User: A tryptophan on one of the helices of this Campylobacterales acyl carrier protein offers its broad ring to a nanobody. How do the two fit together?

Target: MDKENFKLLLKKANFNKRTFSQYLGLKYQSVNSWGNNGRNIPYWVESWLNLYIDNNRCKKIQEMLKDSGICK

Starting nanobody: QVQLQESGGGLVQAGGSLRLSCTYSGQISRILAMGWFRQAPGKERETVATIFMKGGLTQYADAVKGRFTISRDNAKDTVYLEMNSLKPEDTAVYYCASMRLGDYSDEFDNWGQGTQVTVSS

Folding the sequences together gives this model.
Amino acid sequence: MDKENFKLLLKKANFNKRTFSQYLGLKYQSVNSWGNNGRNIPYWVESWLNLYIDNNRCKKIQEMLKDSGICK
Amino acid sequence: QVQLQESGGGLVQAGGSLRLSCTYSGQISRILAMGWFRQAPGKERETVATIFMKGGLTQYADAVKGRFTISRDNAKDTVYLEMNSLKPEDTAVYYCASMRLGDYSDEFDNWGQGTQVTVSS
Repeated sequence: MDKENFKLLLKKANFNKRTFSQYLGLKYQSVNSWGNNGRNIPYWVESWLNLYIDNNRCKKIQEMLKDSGICK
Repeated sequence: QVQLQESGGGLVQAGGSLRLSCTYSGQISRILAMGWFRQAPGKERETVATIFMKGGLTQYADAVKGRFTISRDNAKDTVYLEMNSLKPEDTAVYYCASMRLGDYSDEFDNWGQGTQVTVSS
């Protein structure tokens, strides 16, 4: 995953680098260095963000169904 | 470091259920993810299910989807694998493992001793 795709996924997840680092308990300096000077973005980052985005999407759909009275 | 202790393995008939437990201790704030893995005789170790500690986000191998559930109890520092509708092909040594939070680790690098699950027909 490159630096631009990382920023796009952060935005989709409603994070920036600082809030992402705070949520996961990472050092901001580490997250900010990813994609710079040969520092690779850890492979788990893309997986976690995609799962987080999908999970938030599922929660939103569940809330919409509750509001409609379809789900108990 | 993080210490892992598994329990709950055993012998069960096909269609039966088991719950495996993995208790973790030590530097637990440094755990990014926990997982269950299995190795049958003559086969490579394979992923069964994983859970990210932040967000409780789970993934499953296709072979166990709908039958197995990974979960955790933060009050007990324990991760569970609930195995339902067990099949003889689920027979394996099951391992609990942890992935460290940080820049240096991209793999599960801390492993339990394993617990045998045997499913008879």

Model: That tryptophan is the target's W44, and the nanobody's L32 and L101 rest against it. The binder's CDR2 loop covers the target's W48, L51, Y52 and N55 along the helix, while CDR3 reaches L26, S30, R39, P42 and Y43. Numbering runs sequentially along each chain rather than following an antibody scheme. All structures here are computer models, and the binding outcomes are predicted from them, not measured.

User: What does F52W in CDR2 do?

Model: It is predicted to bind worse than the starting design. The binder's F52 lies against the target's W48 and L51, and with tryptophan there the model finds no reliable pose. The larger ring may not fit that space.

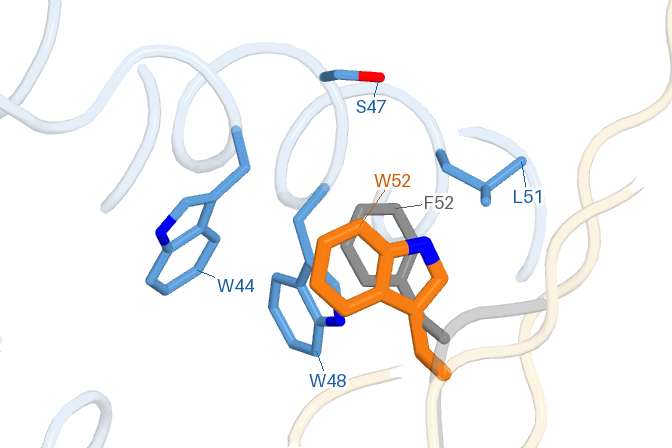
F52W near the target's W44, S47, W48 and L51, with the old side chain gray, the new one orange and target residues blue. Throughout, dashed lines are the polar contacts of just the one model drawn; the text goes by what most predictions agree on, which may be fewer bonds.

User: And L32I in CDR1?

Model: The result is a predicted loss. Leucine sits against the target's W44, whereas the isoleucine variant cannot be placed with confidence. Both are equally large and hydrophobic, so branching closer to the backbone may be the problem.

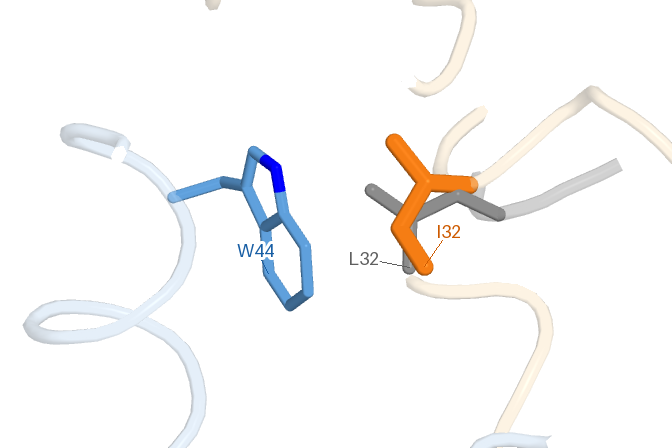
L32I beside the target's W44.

User: How does D103P in CDR3 fare?

Model: Predicted binding is about the same, so aspartate stays. It makes a hydrogen bond to the target's S30 and a salt bridge with R39, while proline only grazes these residues, W34 and P42. Those polar bonds may add little here, perhaps because water competes for them.

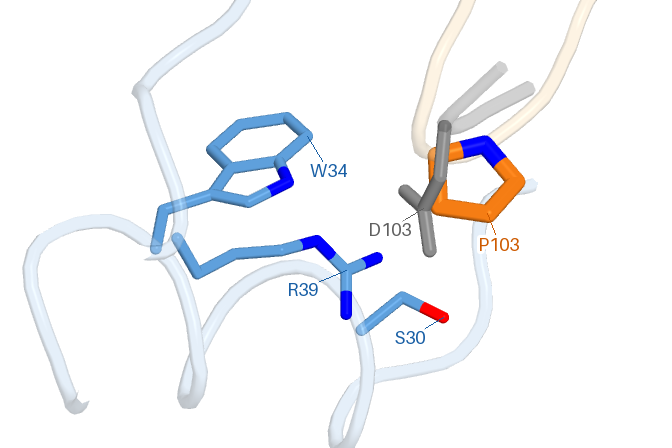
D103P with the target's S30, W34 and R39.

User: What about L57I in CDR2?

Model: This variant is expected to bind worse. The binder's L57 nestles among the target's W48, L51, Y52 and N55, and isoleucine leaves the pose uncertain. As at position 32, shape seems to matter as well as hydrophobicity.

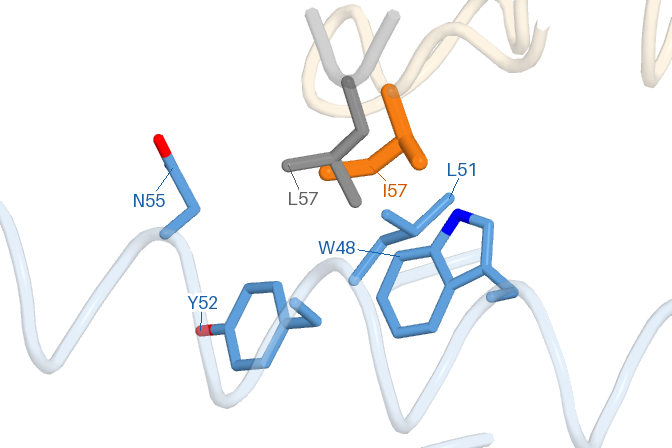
L57I among the target's W48, L51, Y52 and N55.

User: What happens with R30S in CDR1?

Model: The prediction hardly moves, and the substitution is not kept. Arginine only brushes the target's G25, and serine has no lasting contact. Elsewhere the binder's F52 gains packing on W44 and its Q59 a hydrogen bond to S47, with no clear benefit.

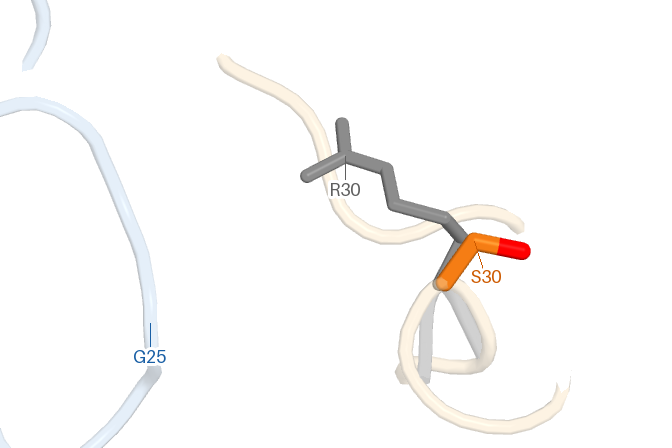
R30S near the target's G25.

User: How about F52R?

Model: It brings a large predicted loss. Phenylalanine's packing on the target's W48 and L51 gives way to a complex with no dependable pose. A flexible, charged side chain is probably a poor match for this hydrophobic patch.

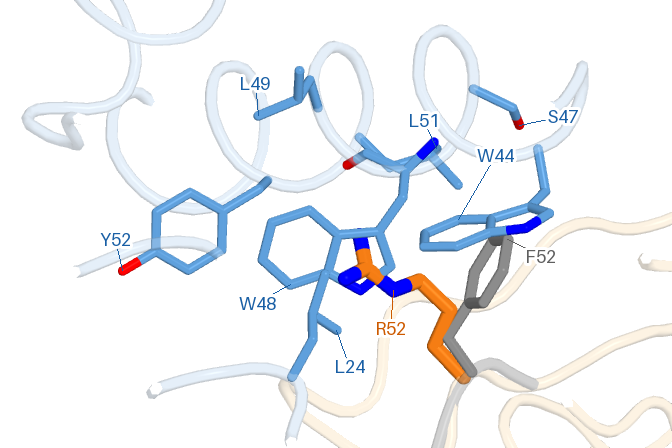
F52R laid onto the earlier design's pose, with target residues including W44, W48 and L51.

User: What does G102S in CDR3 do?

Model: It is predicted to bind far better, and this becomes the best design so far. Glycine only skims the target's L26 and W44, whereas serine's backbone forms a hydrogen bond to W44. The binder's F52 also gains packing on W44 and S47, and L101 on G25. Since the new bond comes from the backbone, serine may work by steadying the loop in a suitable shape.

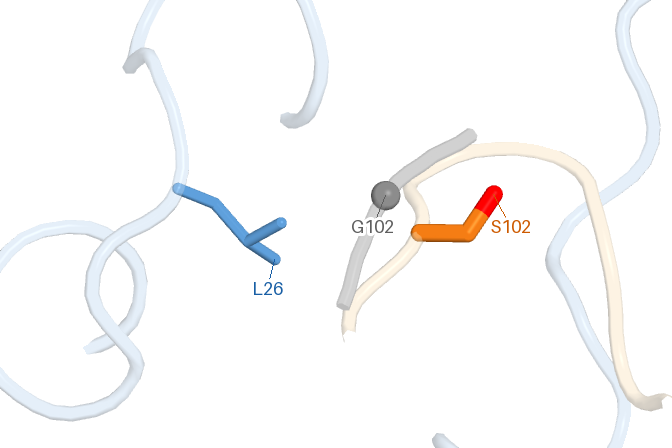
G102S near the target's L26.

User: On that design, what about M99R with E107K, both in CDR3?

Model: Together they give a predicted loss. Position 99 just grazes the target's W44 before and after, and position 107 has no stable contact either way. However, the binder's L101 loses G25, and D103 loses its packing on S30 and backbone hydrogen bond to W34. The added positive charge may shift the loop, but neither substitution can be singled out.

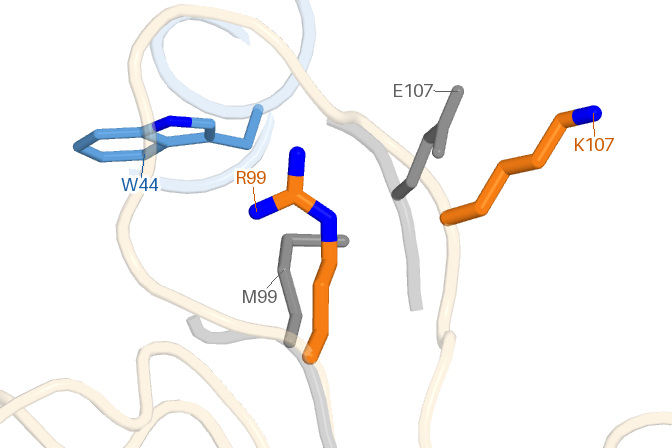
M99R and E107K, with the target's W44.

User: And Q59Y in CDR2?

Model: Predicted binding is far worse. Glutamine leans on the target's L51, and with tyrosine no convincing pose emerges. A rigid ring may need more room than this spot allows.

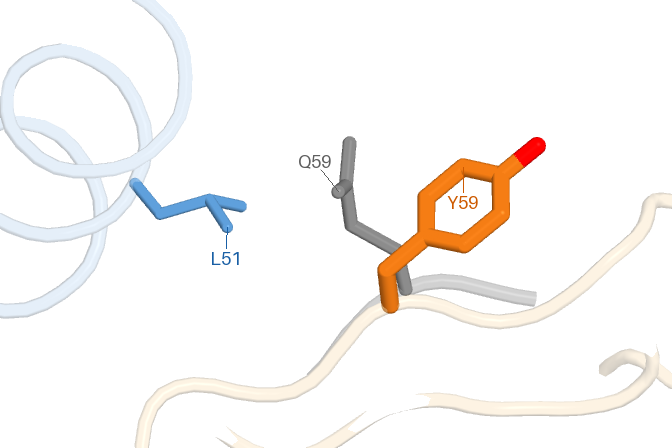
Q59Y beside the target's L51.

User: What comes of F52P?

Model: A large predicted loss follows. In the best design so far, F52 spans the target's W44, S47, W48 and L51, while the proline variant has no settled pose. Proline cannot cover that surface and may distort the backbone. With tryptophan and arginine also faring worse, the site appears to favor phenylalanine's size and character.

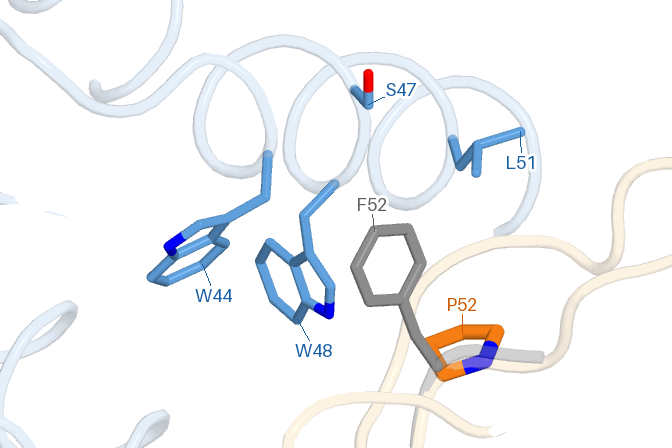
F52P laid onto the earlier design's pose, with the target's W44, S47, W48 and L51.

User: How does L101P in CDR3 compare?

Model: It is predicted to bind far worse. Leucine fits against the target's G25, L26 and W44, and proline leaves the model unsure of the complex. It has less reach and restricts the backbone, either of which could unseat the loop.

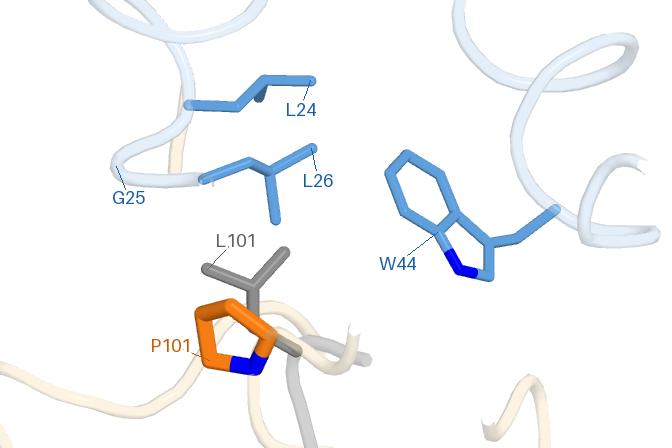
L101P with the target's L24, G25, L26 and W44.

User: What about D106W, also in CDR3?

Model: The predicted loss is large. Aspartate lies against the target's P42 and Y43 and hydrogen bonds to the backbone of Y43 and W44. The tryptophan variant has no trustworthy pose. A small carboxylate suits the exposed backbone NH groups at the start of a helix, a role that a bulky indole is unlikely to fill.

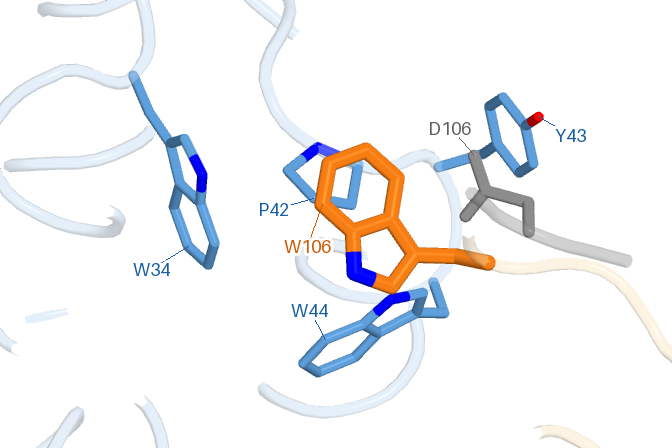
D106W with the target's W34, P42, Y43 and W44.

User: And L101M together with D106Q?

Model: The pair is expected to bind far worse. The model cannot place this variant reliably, so neither L101's packing on the target's G25, L26 and W44 nor D106's backbone bonds can be confirmed. Methionine is more flexible than leucine, and glutamine is longer than aspartate and uncharged. Either or both could be responsible.

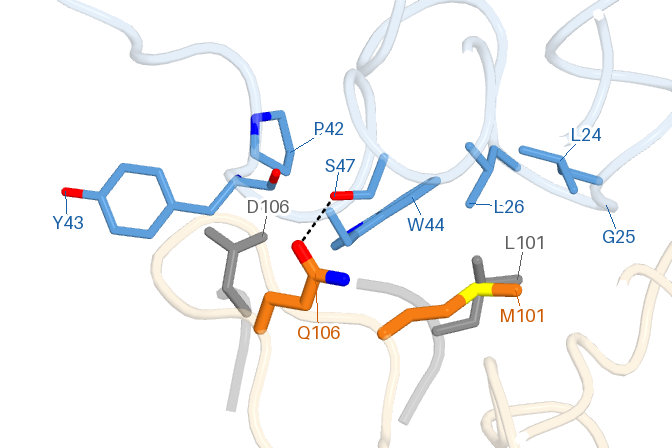
L101M and D106Q, with target residues including L26, P42, Y43 and W44.

User: What does S102R do?

Model: It causes a large predicted loss. Serine's backbone hydrogen bond to the target's W44 dwindles to a light touch with arginine, and the binder's L101 loses G25. Replacing glycine is evidently not enough: the loop seems to favor a small side chain here.

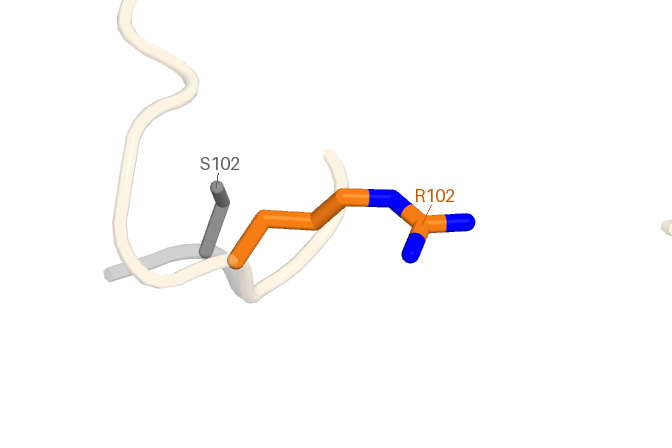
Close-up of S102R, with no target residue near enough to draw.

User: How does L57Y turn out?

Model: It is predicted to bind worse. Tyrosine meets the same target residues as leucine, W48, L51, Y52 and N55, but the binder's K54 loses its packing on L24. The ring may nudge CDR2 out of place. Like isoleucine, it seems a poorer fit than leucine.

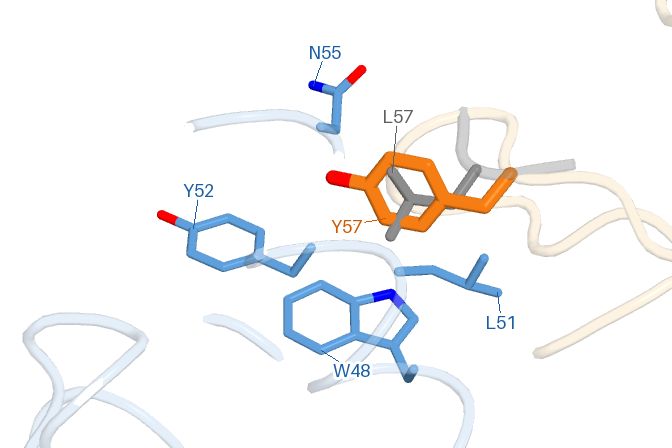
L57Y among the target's W48, L51, Y52 and N55.

User: What about A33R in CDR1?

Model: This is a predicted gain, and A33R joins G102S in the best design so far. Neither alanine nor arginine makes lasting contact with the target, so the contacts do not explain the result.

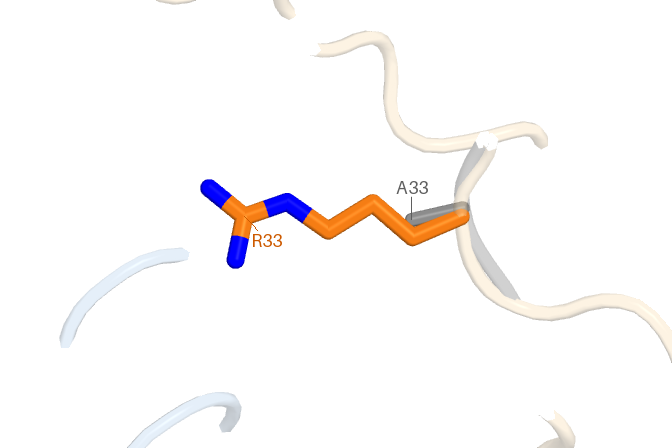
Close-up of A33R, with no target residue near enough to draw.

User: On that design, how does L101F do?

Model: Binding is predicted to be far worse. Phenylalanine keeps the target's L26 and W44 but misses G25. The binder's F52 also loses W44 and S47, and D103 its hydrogen bond to S30. The bigger ring may hold the nanobody slightly off the surface.

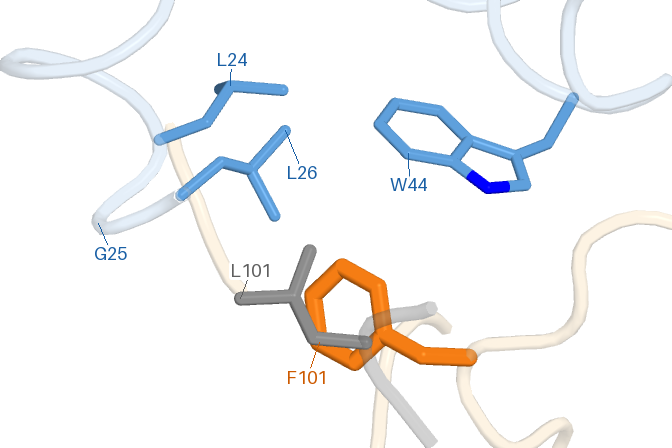
L101F with the target's L24, G25, L26 and W44.

User: And L101R?

Model: That too is a large predicted loss. In place of leucine's close packing, arginine only brushes the target's L24, L26 and W44. The binder's F52 loses S47, while S102 and D103 lose their hydrogen bonds to W44 and S30. Taken with proline and phenylalanine, this suggests that leucine's fit helps seat the surrounding interface.

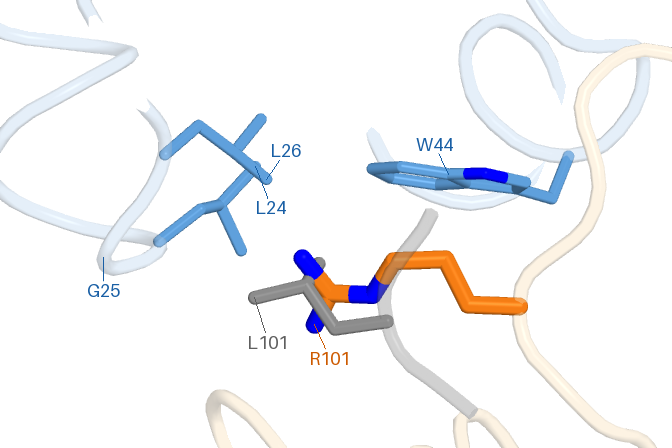
L101R with the target's L24, G25, L26 and W44.

User: What happens with M99Q and R100S in CDR3?

Model: The pair is predicted to bind better, and both are carried forward. Position 99 still only grazes the target's W44, and position 100 has no stable contact before or after. The contacts offer no explanation, and neither substitution can be credited alone.

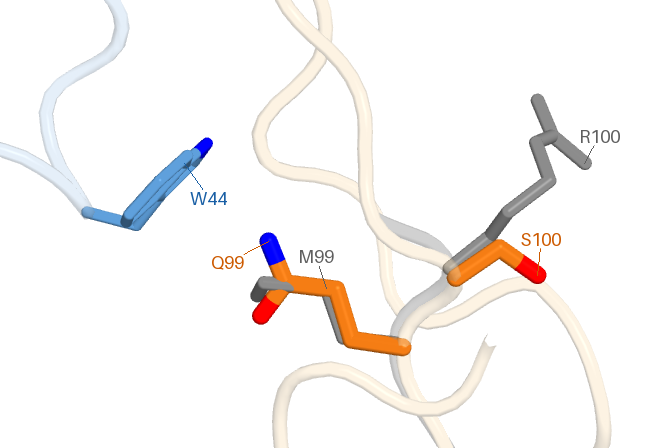
M99Q and R100S, with the target's W44.

User: Which design comes out best overall?

Model: The one carrying A33R, M99Q, R100S and G102S. It is predicted to bind far better than the starting nanobody, and its interface is modeled with confidence.

Final nanobody: QVQLQESGGGLVQAGGSLRLSCTYSGQISRILRMGWFRQAPGKERETVATIFMKGGLTQYADAVKGRFTISRDNAKDTVYLEMNSLKPEDTAVYYCASQSLSDYSDEFDNWGQGTQVTVSS

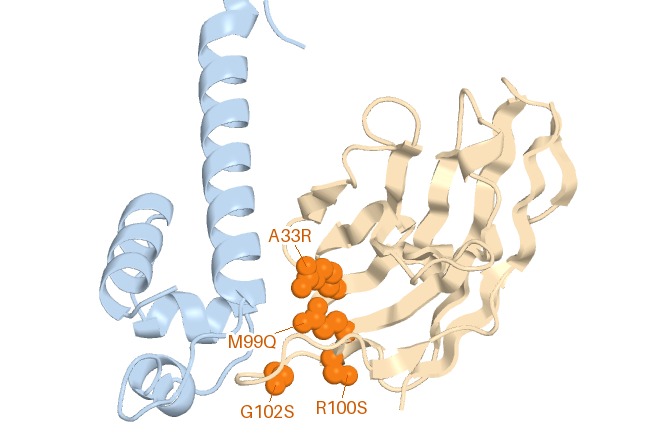
The final complex, with the target pale blue, the binder pale orange and side chains that differ from the start as orange spheres.

User: So what does this target want from a binder?

Model: The predictions favor closely fitted hydrophobic side chains around the target's W44, W48 and L51. On the binder, that means leucine at 32 against W44, phenylalanine at 52 across W44, S47, W48 and L51, leucine at 57 further along the helix, and leucine at 101 against G25, L26 and W44. Glutamine is preferred to tyrosine at 59, and K54, never varied, ends up against Y23 and L24 with a backbone hydrogen bond to W48.

They also favor a small serine at 102, whose backbone bonds to the target's W44, and aspartate at 106, which bonds to the backbone of Y43 and W44. The binder's positions 30 and 103 seem more tolerant. Arginine at 33 and the pairing of Q99 with S100 are favored despite little or no direct contact.

What the predictions argue against is a larger ring at 52, 57, 59, 101 or 106, isoleucine at 32 or 57, proline at 52 or 101, and arginine at 52, 101 or 102.